Interviewer: Which surface does this binder cover? The target is a DUF4177 domain-containing protein from a Myxococcales bacterium, and its partner is an 80-residue minibinder.

The target sequence is: MAHYVYKLVPAQTFASNWDERPTATEQLERFLAGEGEAGWHYPAEAVTIKIWATGSGERHKHASLAPAHGGTHILATKRLR

The starting binder is: GSAEVYEESENGIRIEVRKEGDKVQIDVRIKKGLVGLTPEDLDEIFDVLFEIADKFMDNPEADLSDLFEKVTRLLERFMR

Backbone model:
């Protein structure tokens, strides 16, 4: 018989300037990779990717992972067997 | 001045480009799960977004259709 555990994960937001490490891309990837290695499955969620740039050369990346329905938490699941 | 452009695909990808003064902001919302993304894939997507921003900053009436399609195709490879 399959056993599942659940957790409520707050919506995740990652931001960086383009020259900062870890970048927003690396932060999001690291988060998802760590969760996957721990066995957590995230259902289909709304992903927001945002950038802004100025004429003076400032550049910012922003990524977030949030529930598609506008809630504040994602229900993640993990199968133990 | 200000300007904005909006694009929405049937696959649940929404792109909005806004310019206010010398600042351009691009928001991409994806209503589906993404599988198999790598840092290199995300960096490629961001690079295209900054290309859109640069073009829109220089000319808010520029034709962005090819670049919107490129971003959409890159994202669609990872959508479930």
């Amino acid at each position: 018989m399959a056993h599942y555990v659940y957790k409520l994960v707050p919506a995740q937001t990652f931001a960086s300037n383009w020259d900062e490490r870890p970048t927003a891309t690396e932060q999001l990837e690291r988060f998802l990779a760590g969760e996957g290695e721990a066995g957590w499955h995230y259902p289909a969620e709304a992903v927001t990717i945002k950038i802004w740039a100025t004429g003076s050369g400032e550049r910012h990346k922003h990524a977030s992972l949030a529930p598609a329905h506008g809630g504040t938490h994602i229900l993640a699941t993990k199968r133990l067997r | 001045g200000s300007a904005e452009v909006y694009e929405e695909s049937e696959n649940g990808i929404r792109i909005e480009v806004r310019k206010e003064g010398d600042k351009v902001q691009i928001d991409v919302r994806i209503k589906k799960g993404l599988v198999g993304l790598t840092p290199e894939d995300l960096d490629e997507i961001f690079d295209v977004l900054f290309e859109i921003a640069d073009k829109f900053m220089d000319n808010p009436e520029a034709d962005l259709s090819d670049l919107f399609e490129k971003v959409t195709r890159l994202l669609e490879r990872f959508m479930r």

Designer: It covers a strand edge and the surface beside it. The binder's third strand pairs with the target's backbone from V47 to G55, while its first helix lies across the target's I49 and I51, reaching T25, E29, R59 and K61. The structures and all shifts in binding here come from computation, not measurement.

Interviewer: The first round changes the binder by D27Y. What happens?

Designer: The predicted effect is neutral. On the third strand, aspartate and tyrosine both rest against the target's K50. The binder's Q25 loses touch with target K50, and its L34 with target V47, at no apparent net cost. The starting sequence remains the working design.

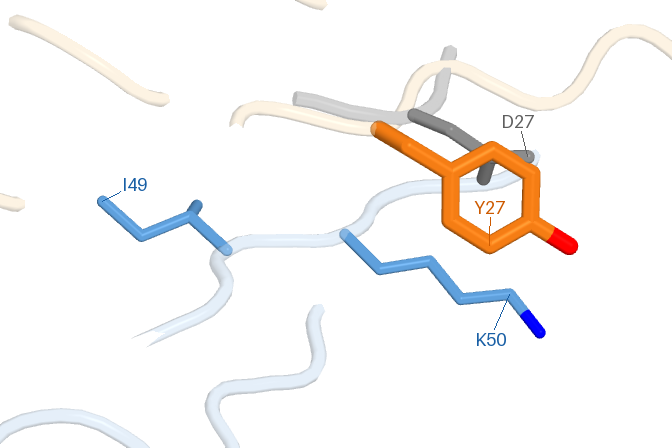
D27Y beside target I49 and K50, with the old side chain gray, the new one orange and target residues blue. Here and below, any dashes link polar atoms that lie close in one sampled model; the text goes by what most predictions agree on, which may be fewer bonds.

Interviewer: What about I30V, farther along that strand?

Designer: It is predicted to bind about as well, and isn't kept. Isoleucine touches the target's V47 and shares a backbone hydrogen bond with it, whereas valine has no lasting contact. This end of the pairing seems to contribute little.

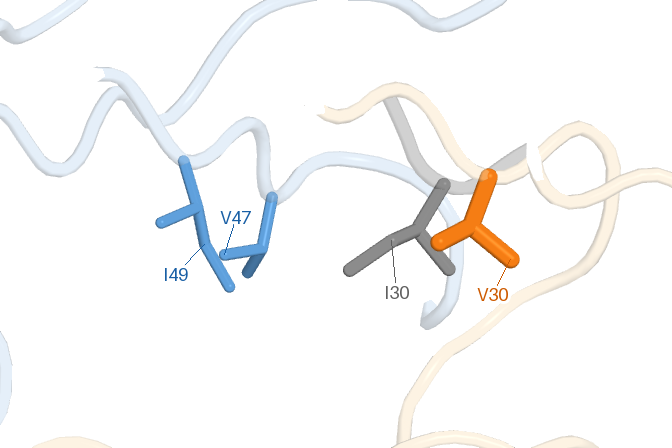
I30V with target V47 and I49.

Interviewer: And F46M, in the first helix?

Designer: That is expected to enhance affinity greatly, and it enters the working design. Both side chains sit against the target's T25, I49, I51 and K61, so the contacts alone don't explain the gain. Flexible methionine may fit among them more comfortably than a rigid ring.

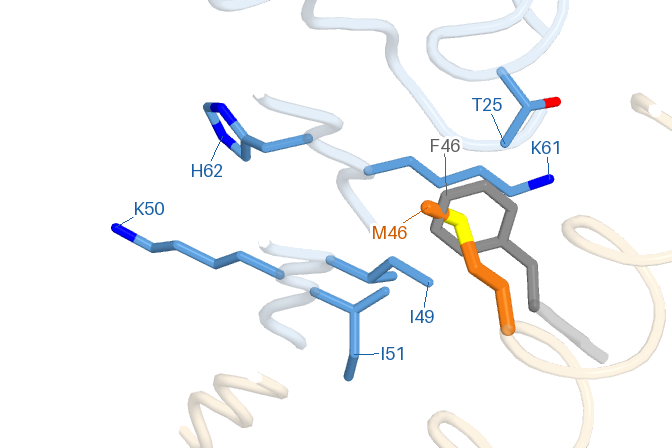
F46M among target T25, I49, I51 and K61.

Interviewer: How does P39E fare?

Designer: The predicted effect is strongly negative, so proline stays. Near the start of the first helix, it nestles against the target's T25, E26 and E29. With glutamate, no reliable bound arrangement emerges. Repulsion from those target glutamates is a plausible cause.

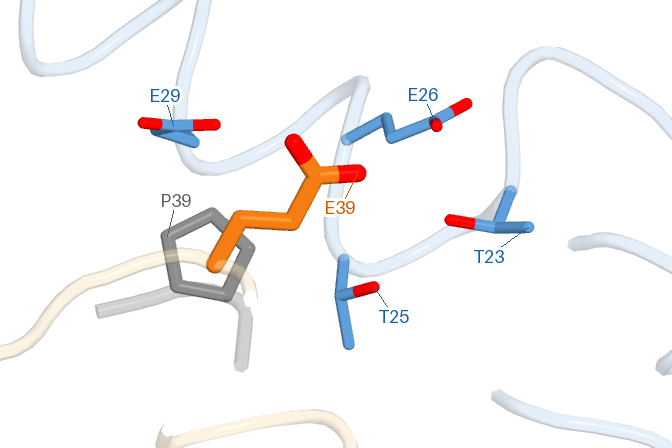
P39E near target T25, E26 and E29.

Interviewer: What comes of F50N/A53P, both in that helix?

Designer: Predicted affinity hardly moves, and neither is carried forward. The binder's F50 touches the target's W18, I51, R59 and K61; asparagine keeps the W18 contact and hydrogen-bonds to R59. The binder's A53 only grazes the target, whereas proline settles against the target's own A53. Other contacts come and go, so gains may offset losses, but the changes can't be judged separately.

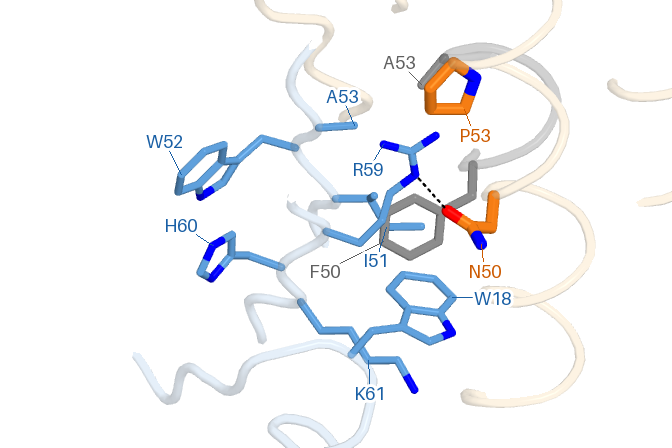
F50N/A53P with target W18, I51, A53, R59 and K61.

Interviewer: And the round with I30L/M46W?

Designer: That pair is predicted to bind far worse and is dropped. Leucine keeps the backbone bond to the target's V47 and adds packing there. Tryptophan still meets the target's I49, I51 and K61 but loses T25, and the binder's D43 loses its hydrogen bond to that threonine too. The large ring may displace the helix, consistent with methionine outdoing phenylalanine, though I30L could share the blame.

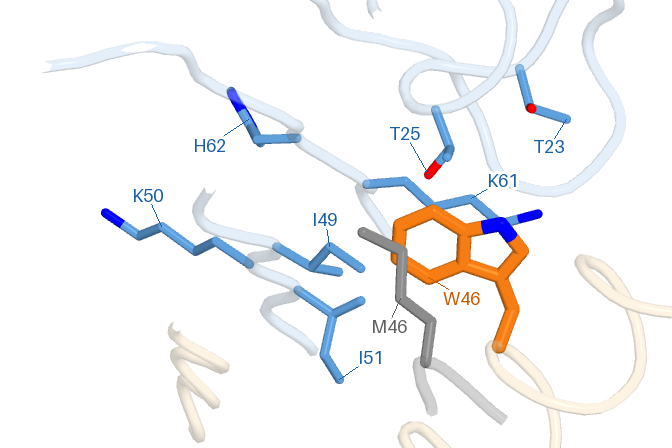
M46W among target T25, I49, I51 and K61.

Interviewer: What does G33I do?

Designer: It is expected to reduce affinity sharply, so glycine remains. This residue sits in the loop after the third strand, just brushing the target's A44 and E45. The isoleucine variant can't be placed with confidence. Perhaps the loop needs a backbone shape that glycine allows, or lacks room for a branched side chain.

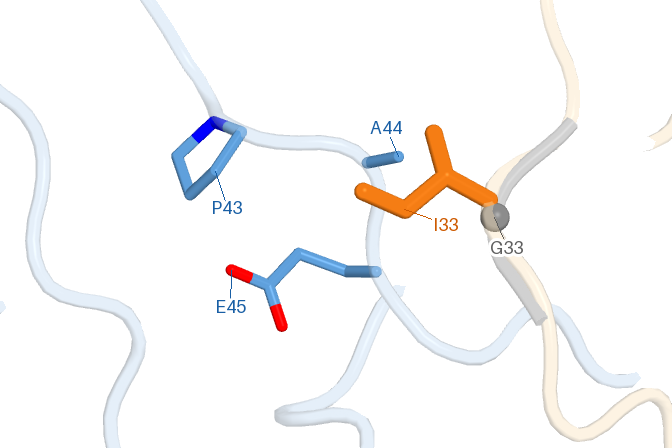
G33I laid onto the earlier design's pose, near target P43, A44 and E45.

Interviewer: How about D22L/D54E?

Designer: The predicted effect is large and negative, and both aspartates stay. The binder's D22, in a loop, makes a backbone hydrogen bond with the target's G55, and its D54, in the first helix, forms a salt bridge with the target's R59. The variant has no dependable pose. Leucine might disturb the loop, or the longer glutamate might misalign the bridge, but the pair leaves that unresolved.

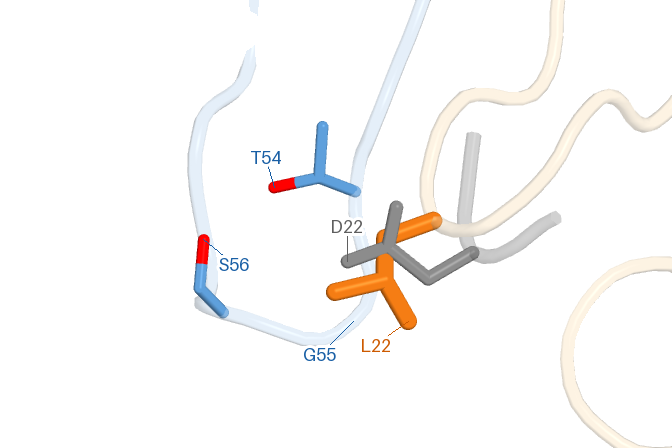
D22L laid onto the earlier design's pose, near target T54, G55 and S56.

Interviewer: What happens with K23M?

Designer: Binding is predicted to be much worse, so lysine is retained. From the third strand it lies against the target's W52 and T54, while the methionine variant's placement is uncertain. Methionine offers a similarly long chain without the charge, which suggests the charge matters, possibly through attraction to the tryptophan ring.

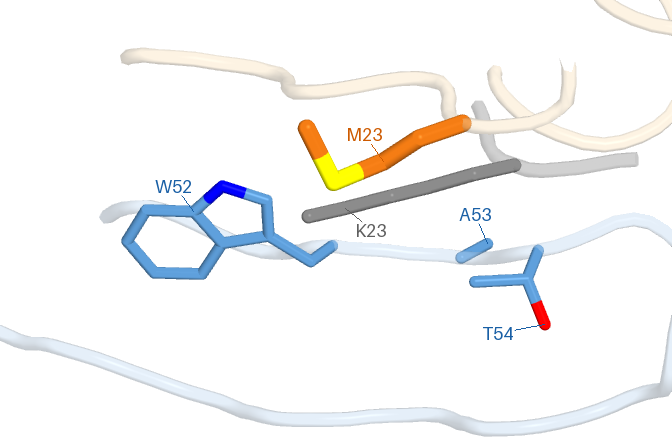
K23M beside target W52, A53 and T54.

Interviewer: And P39A?

Designer: This is predicted to bind better, and it joins the working design. Alanine keeps proline's contacts with the target's T25, E26 and E29, and its backbone now hydrogen-bonds to T25 and E29. The binder's D43 also gains packing against target T25. Proline lacks a backbone NH, so supplying one probably helps. Glutamate has that NH too, but alanine offers it without bringing a negative charge to an acidic patch.

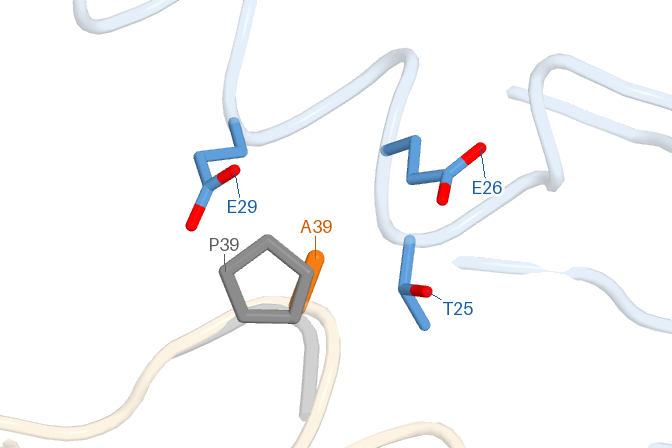
P39A with target T25, E26 and E29.

Interviewer: What is the result for L49F?

Designer: It is expected to reduce affinity substantially and is set aside. Leucine, in the first helix, touches the target's I51. Phenylalanine reaches both target I49 and I51, but the binder's D43 stops packing against target T25. The ring may wedge the helix away, so touching more residues needn't mean a better fit.

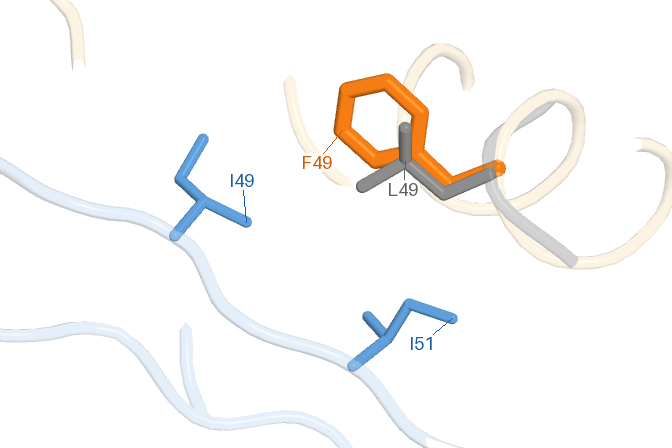
L49F beside target I49 and I51.

Interviewer: What about L37F/S65N?

Designer: The predicted effect is positive, and both go into the working design. In the loop before the first helix, leucine has no persistent target contact, while phenylalanine reaches the target's V47. Position 65, in the second helix, makes no stable contact either way. The new hydrophobic packing is the likelier explanation, although no variant isolates it.

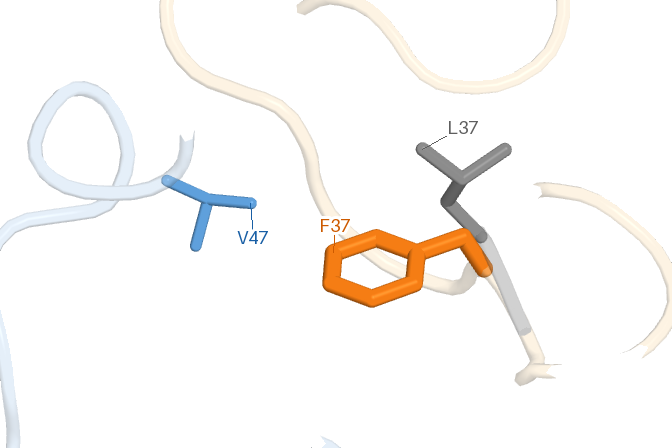
L37F beside target V47.

Interviewer: How does R80Q do?

Designer: Affinity is expected to stay about level, so arginine stays. This is the binder's C-terminal residue, and neither side chain holds a contact with the target.

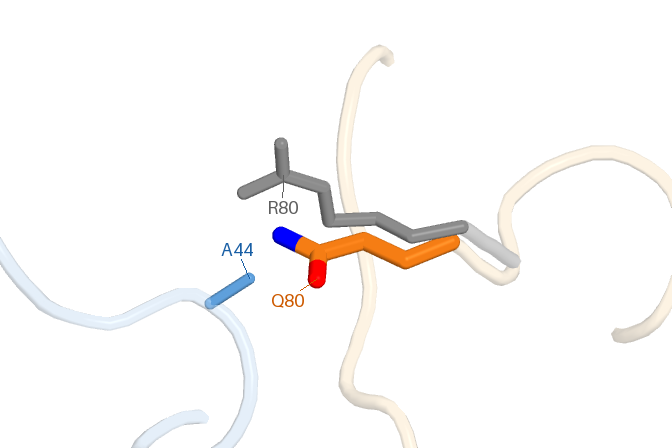
R80Q with target A44.

Interviewer: And R80G at the same spot?

Designer: The predicted effect is again negligible, and the working design is unchanged. Glycine doesn't engage the target either, suggesting that side-chain size and charge matter little here.

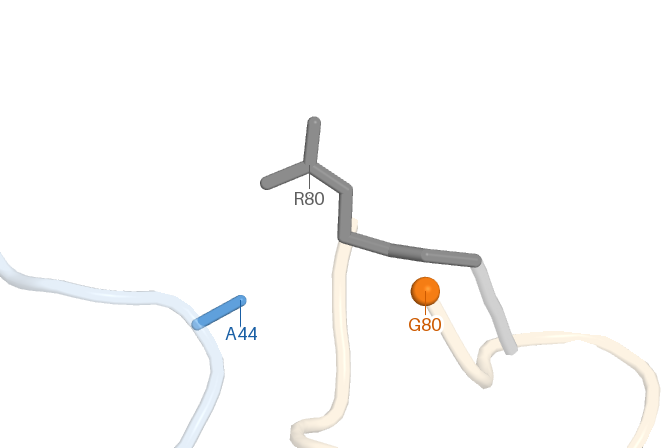
R80G with target A44.

Interviewer: What does F50M give?

Designer: It is predicted to bind much the same, and isn't adopted. Methionine preserves phenylalanine's contacts with the target's W18, I51, A53 and R59, losing only K61. Together with the asparagine round, that suggests an aromatic ring is optional here.

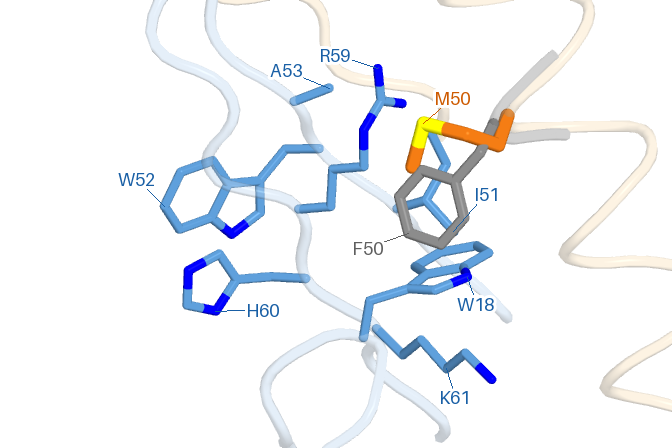
F50M among target W18, I51, A53, R59 and K61.

Interviewer: And D43Q?

Designer: That is expected to reduce affinity severely, so aspartate is kept. From the first helix it hydrogen-bonds to the target's T23 and T25, rests against T25 and forms a salt bridge with K61. The glutamine variant yields no trustworthy complex. Being neutral, glutamine can't form the salt bridge, and its extra length may spoil the hydrogen bonds.

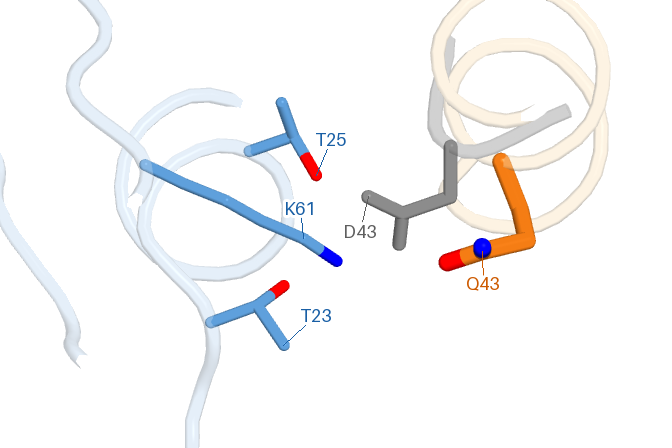
D43Q with target T23, T25 and K61.

Interviewer: Which design comes out best overall?

Designer: The one carrying L37F/P39A/F46M/S65N. It is predicted to bind far better than the start, with a confidently modelled interface.

Its sequence is: GSAEVYEESENGIRIEVRKEGDKVQIDVRIKKGLVGFTAEDLDEIMDVLFEIADKFMDNPEADLNDLFEKVTRLLERFMR

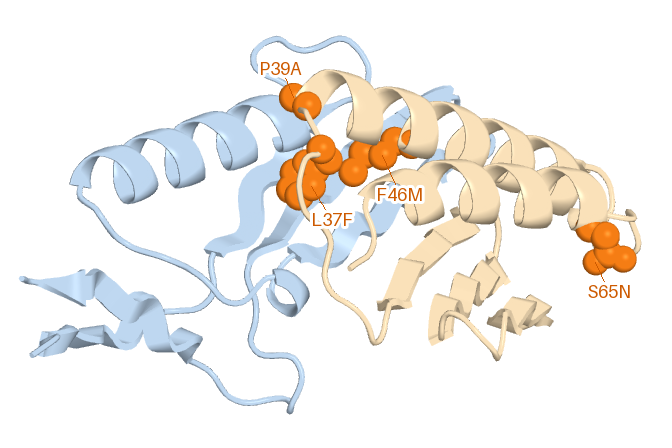
The whole final complex, with the target pale blue, the binder pale orange and side chains that differ from the start as orange spheres.

Interviewer: So what does this target want from a binder?

Designer: The predictions favor backbone pairing from binder residues 22 to 28 along the target's strand, with a helix covering the target's I49 and I51. On that helix they favor methionine at 46 and leucine at 49 over aromatic rings. A ring appears better suited to binder position 37, beside the target's V47, though that evidence comes from a paired change.

Around this core, they favor alanine at binder position 39, with its backbone free to hydrogen-bond, aspartate at 43 facing the target's T23, T25 and K61, lysine at 23 against the target's W52, and glycine at 33. The binder's D22 and D54 are safest left alone, while its positions 27, 50 and 80 tolerate the changes tried, and 30 accepts valine. The things to avoid are extra bulk at 46 and 49, negative charge near the target's E26 and E29, and loss of the binder's charges at 23 and 43.